Engineer: The target is a helix-turn-helix domain-containing protein from Frankia, possibly just one domain of it.

Target sequence: MTEADYALELGRRLRAARNRRGLSLLDVQQRTHGRWTAGTLGAYERGSRTLRVHRLVELADLYDVPATLLVPPAAERRDVEALPPLVIDLRRLRKLPPTRTGPLRRWIAIVQVLRSDSSRDVLRLRRSDLQSLSRLYSTTPTTLYERLGAWGALVEPGEPVTAGHSRRRMPVARAHQQRS

Starting minibinder: MSEKERKFQEFLEELAEIVYRIKRKGIDEASEDLLQDSASIFLEMFESATGDSLEEIVKYQRRMLKKIRRYFQ

Analyst: All structures and outcomes here are computed predictions about the interface, not measurements.

Engineer: The first step is L15E in the binder. What does that leucine touch?

Analyst: It rests on the target's V113 and L114. Computed binding goes down. The glutamate only grazes target I110 and L114, probably because a charge suits this greasy patch poorly.

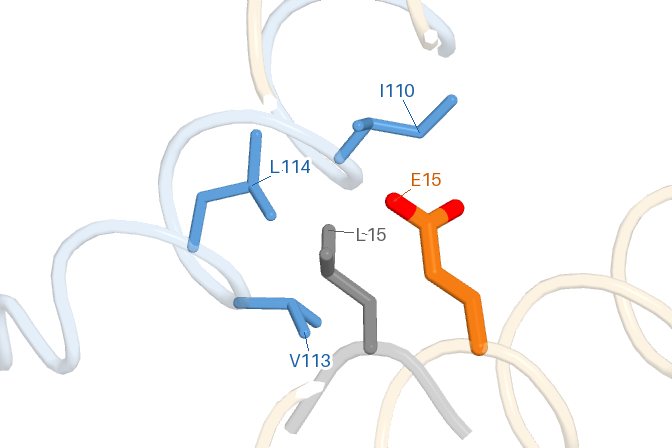
L15E near target I110, V113 and L114, with the old side chain gray, the new one orange and target residues blue. In every panel, a dashed line is a polar contact in that particular model; the text counts only contacts that most of the models share.

Engineer: What about S40Y?

Analyst: The serine sits against target W107. The mutation is computed to be unfavorable. Tyrosine keeps that contact, reaches target S132, R135 and L136, and hydrogen-bonds to R135. The added contacts don't explain the loss, though the ring may be too bulky here.

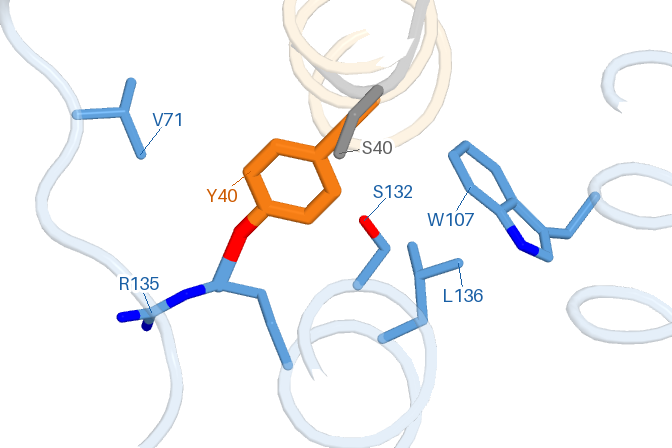
S40Y with target W107, S132, R135 and L136.

Engineer: And L43K+E44Y+K67E?

Analyst: In the parent, L43 nestles among target R106, W107, I110 and L136, while E44 and K67 form salt bridges with target R135 and D64, respectively. Computed binding drops sharply, and no reliable pose emerges. Burying a lysine or losing the bridges could be responsible, but the effects can't be separated.

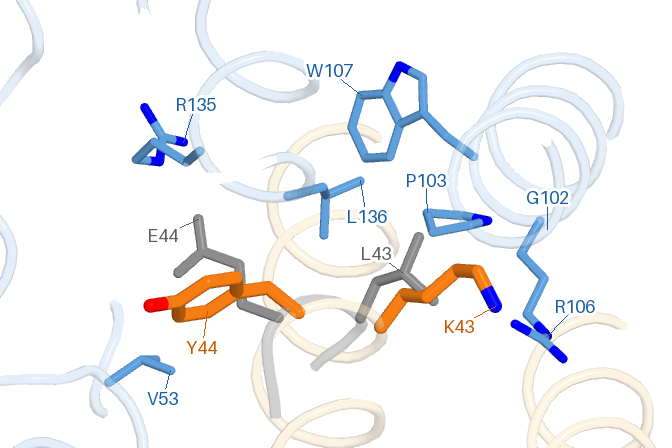
L43K and E44Y laid onto the parent's pose, near target R106, W107, R135 and L136.

Engineer: How does V19I+L35A+I57V fare?

Analyst: V19 and L35 both lean on target L114, and I57 has no lasting target contact. The set is computed to be strongly unfavorable. I19 and A35 still meet L114, and A35 adds target R115, but the binder shifts. Its F8 loses target R106 and A109, and its F11 loses I110. Altered packing within the binder may be displacing the first helix.

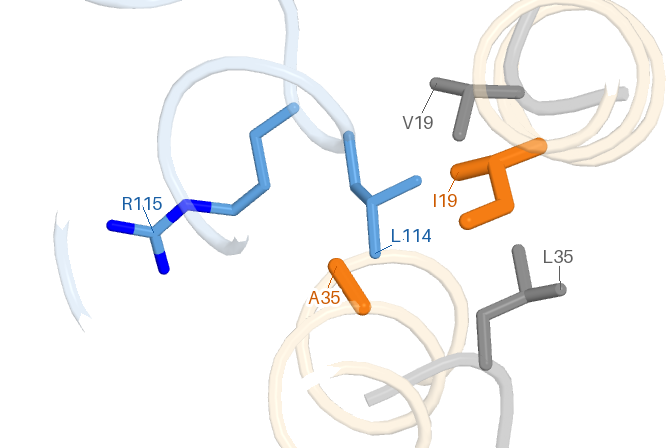
L35A and V19I by target L114 and R115, with the parent laid onto the new pose.

Engineer: Next is A16S+K23R+L43G.

Analyst: A16 brushes target V113, K23 hydrogen-bonds to target S116 and the L114 backbone, and L43 fills its hydrophobic site. Computed binding is essentially unchanged, so the parent stays. S16 still brushes V113, R23 keeps those bonds and adds target R115, and G43 hardly reaches its neighbors. Either the leucine is dispensable or the other mutations offset its loss.

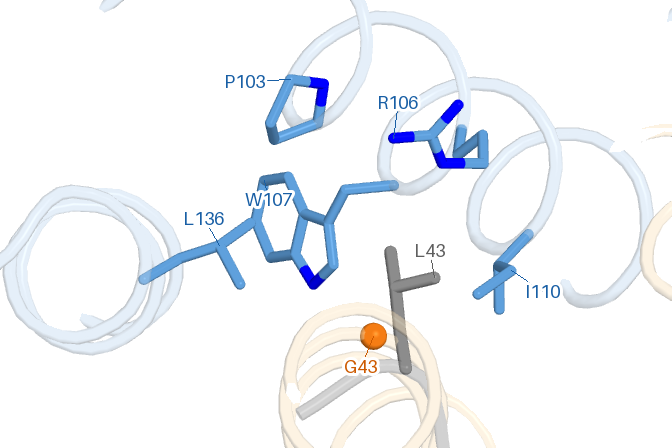
L43G among target R106, W107, I110 and L136.

Engineer: What happens with L35K+M45R+K67L?

Analyst: L35 contacts target L114, M45 lies on target V53 and V57, and K67 pairs with target D64. Computed binding goes far down, with no trustworthy placement of the binder. Charges facing two hydrophobic patches are plausible causes, as is the lost salt bridge.

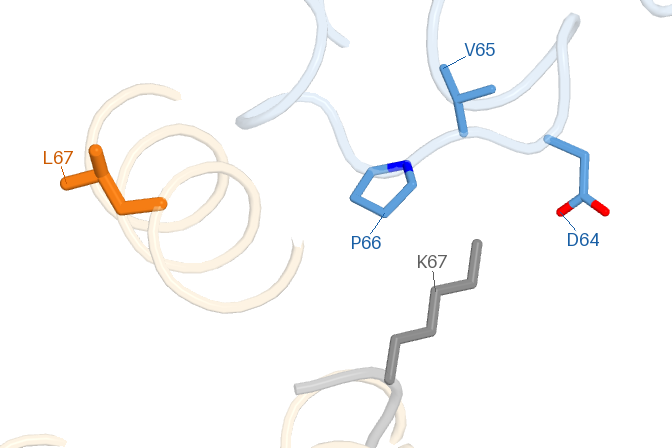
K67L laid onto the parent's pose, beside target D64, V65 and P66.

Engineer: And L43E alone?

Analyst: This again replaces the leucine against target R106, W107, I110 and L136. It is computed to be unfavorable. The glutamate finds no stable partner, and binder Q36 and S40 lose W107. Since glycine was tolerated in combination, the trouble may be the charge more than the missing leucine.

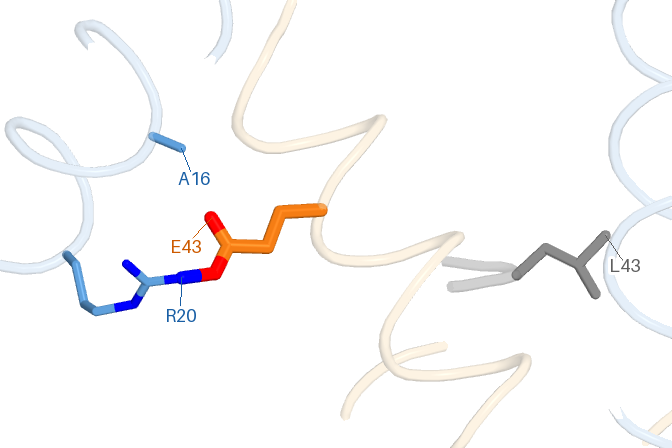
L43E with target A16 and R20, and the parent laid onto the new pose.

Engineer: What about E17R+K23Y+I41R?

Analyst: E17 has no regular target partner, K23 bonds to target L114 and S116, and I41 sits against target A67, T68 and V71. Computed binding falls steeply, and the complex has no dependable pose. Arginine may fit poorly on that largely nonpolar surface, and tyrosine may not replace the lysine's bonds, but neither is tested alone.

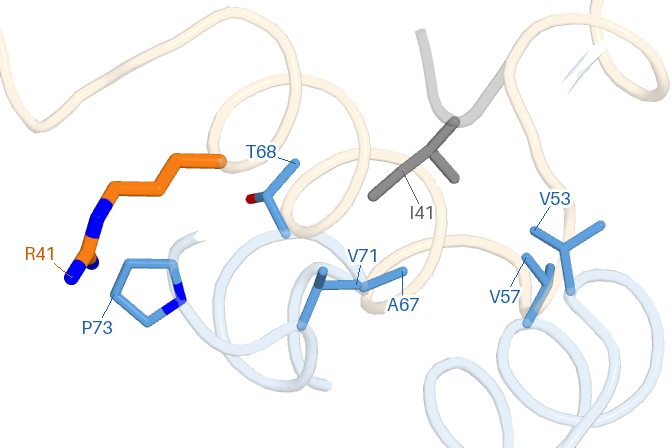
I41R laid onto the parent's pose, near target A67, T68 and V71.

Engineer: How does L34M do?

Analyst: The leucine only skims target T68. The mutation is computed to be favorable and enters the parent. Methionine reaches target R13 and L69. Binder D37 gains a salt bridge to R13 and S38 a hydrogen bond to T68, although E32 loses its bridge to target R126. The longer, flexible side chain seems to help the second helix settle against this edge.

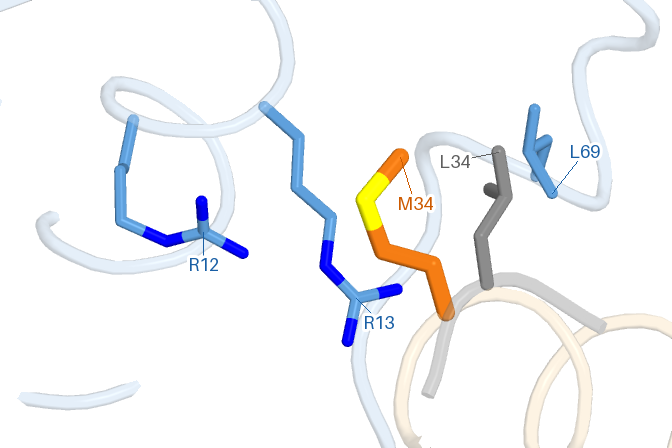
L34M near target R12, R13 and L69, with the parent laid onto the new pose.

Engineer: From that parent, K67I?

Analyst: The lysine now lies along target D64, V65 and P66. Computed binding goes down. Isoleucine keeps V65 and P66 but loses D64, and binder M34 and D37 let go of target R13. An acidic neighbor probably favors lysine, which would also fit the earlier sets containing K67E and K67L.

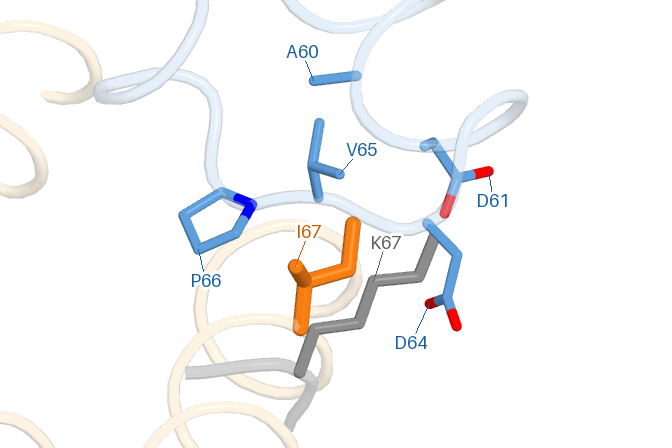
K67I beside target D64, V65 and P66, with the parent laid onto the new pose.

Engineer: And Q9K+M45I+Y60L?

Analyst: None of those residues holds a consistent target contact in this parent. The combination is computed to be highly unfavorable. The replacements make no lasting contact either, yet the pose moves: binder M34 loses target R13 and L69, and E5 loses its salt bridge to target R106. The cause appears indirect, and the contacts don't identify it.

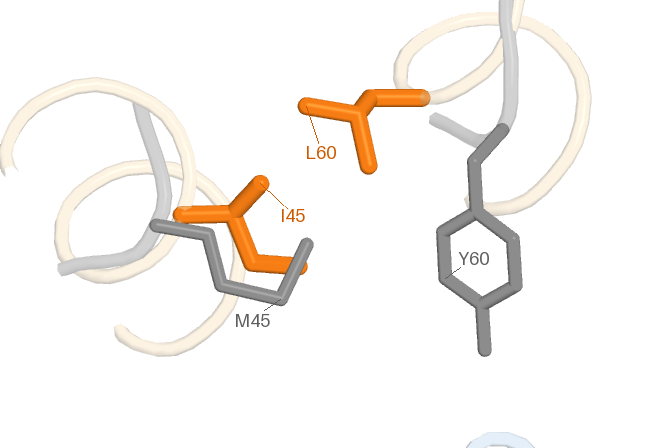
M45I and Y60L, with the parent laid onto the new pose and no target residue near enough to draw.

Engineer: What does M34I do?

Analyst: The methionine rests on target R13 and L69. Computed binding declines. Isoleucine only skims target T68, as leucine did, and the bridge from binder D37 to R13 disappears. Both branched residues seem to lack methionine's reach, so hydrophobicity alone is probably not enough.

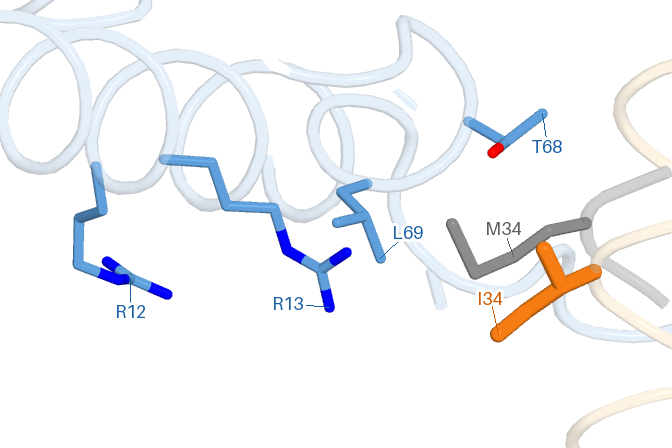
M34I with target R13, T68 and L69.

Engineer: Next is L15Y+S40T+Y60L.

Analyst: L15 touches target V113 and L114, S40 now hydrogen-bonds to target W107, and Y60 has no persistent contact. Computed binding goes up, and all three are carried forward. Y15 extends to target I110, T40 keeps the hydrogen bond, and L60 remains unengaged. The ring may cover the patch that glutamate suited poorly, but no mutation can take sole credit. Y60L also appeared in a set that fared badly, so its context may matter.

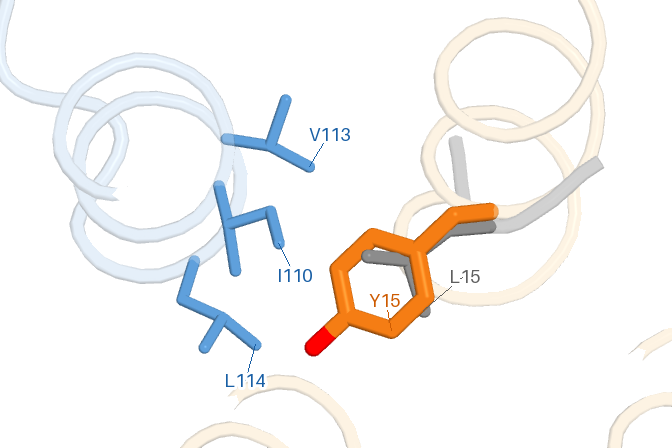
L15Y against target I110, V113 and L114.

Engineer: What about I68H?

Analyst: The isoleucine contacts target P66 and L69. The change is computed to be unfavorable. Histidine retains only P66, and binder M34 and D37 lose target R13. A more polar ring is probably a poorer match for this nonpolar spot.

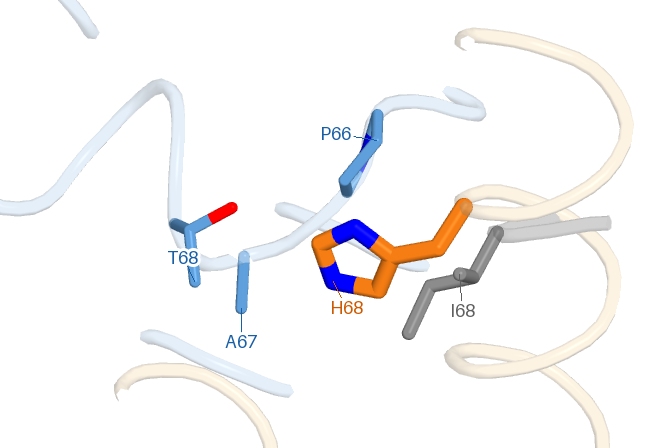
I68H near target P66, A67 and T68, with the parent laid onto the new pose.

Engineer: And S31A+E44I+M64Q?

Analyst: S31 has no firm target contact, E44 lies against target R135 and L136 with a salt bridge to R135, and M64 touches target P66. Computed binding rises, and the set is kept. A31 stays unengaged. I44 gives up the bridge but holds both neighbors and adds target V53. Q64 contacts target V57, P66 and A67 and hydrogen-bonds to the backbone of V65 and A67. Nonpolar packing and an amide that satisfies backbone groups could both contribute.

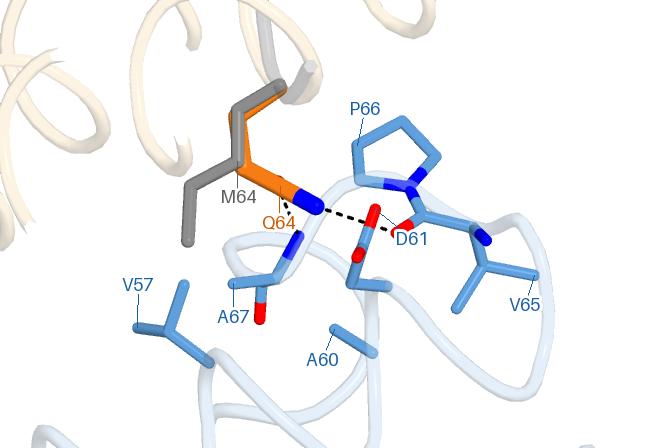
M64Q near target V57, V65, P66 and A67, with the parent laid onto the new pose.

Engineer: Which design comes out best?

Analyst: That last one, carrying L15Y+S31A+L34M+S40T+E44I+Y60L+M64Q. Its predicted binding is far better than the start's, and its interface is modelled with confidence.

Final sequence: MSEKERKFQEFLEEYAEIVYRIKRKGIDEAAEDMLQDSATIFLIMFESATGDSLEEIVKLQRRQLKKIRRYFQ

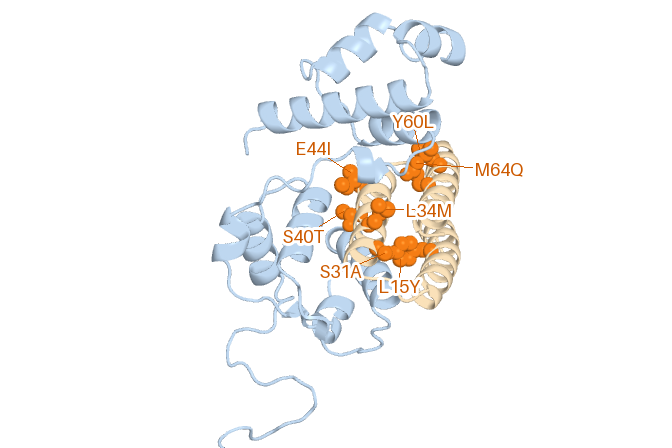
The final complex, with the target pale blue, the binder pale orange and side chains that differ from the start as orange spheres.

Engineer: So what does this target want from a binder?

Analyst: The predictions favor hydrophobic and aromatic coverage of target A109, I110, V113 and L114, supplied by binder F8, F11, L12, Y15, V19 and L35. Binder L43 sits by target W107 and L136, and I44 and M45 by V53. Position 34 favors flexible methionine and position 68 a nonpolar residue, both near target P66 and L69, while position 40 suits a small hydroxyl side chain.

Around that packing, the favored design matches polar groups. Binder E5 and E47 pair with target R106, and E32 with R126. Binder R63, K67 and R70 face the acidic patch of target D61 and D64, while K23 and Q64 bond to the target's backbone.

The predictions disfavor glutamate at binder positions 15 and 43, tyrosine at 40, isoleucine at 34 or 67, and histidine at 68. Positive charges at 35, 41, 43 and 45 also look risky, though they appear only in combinations.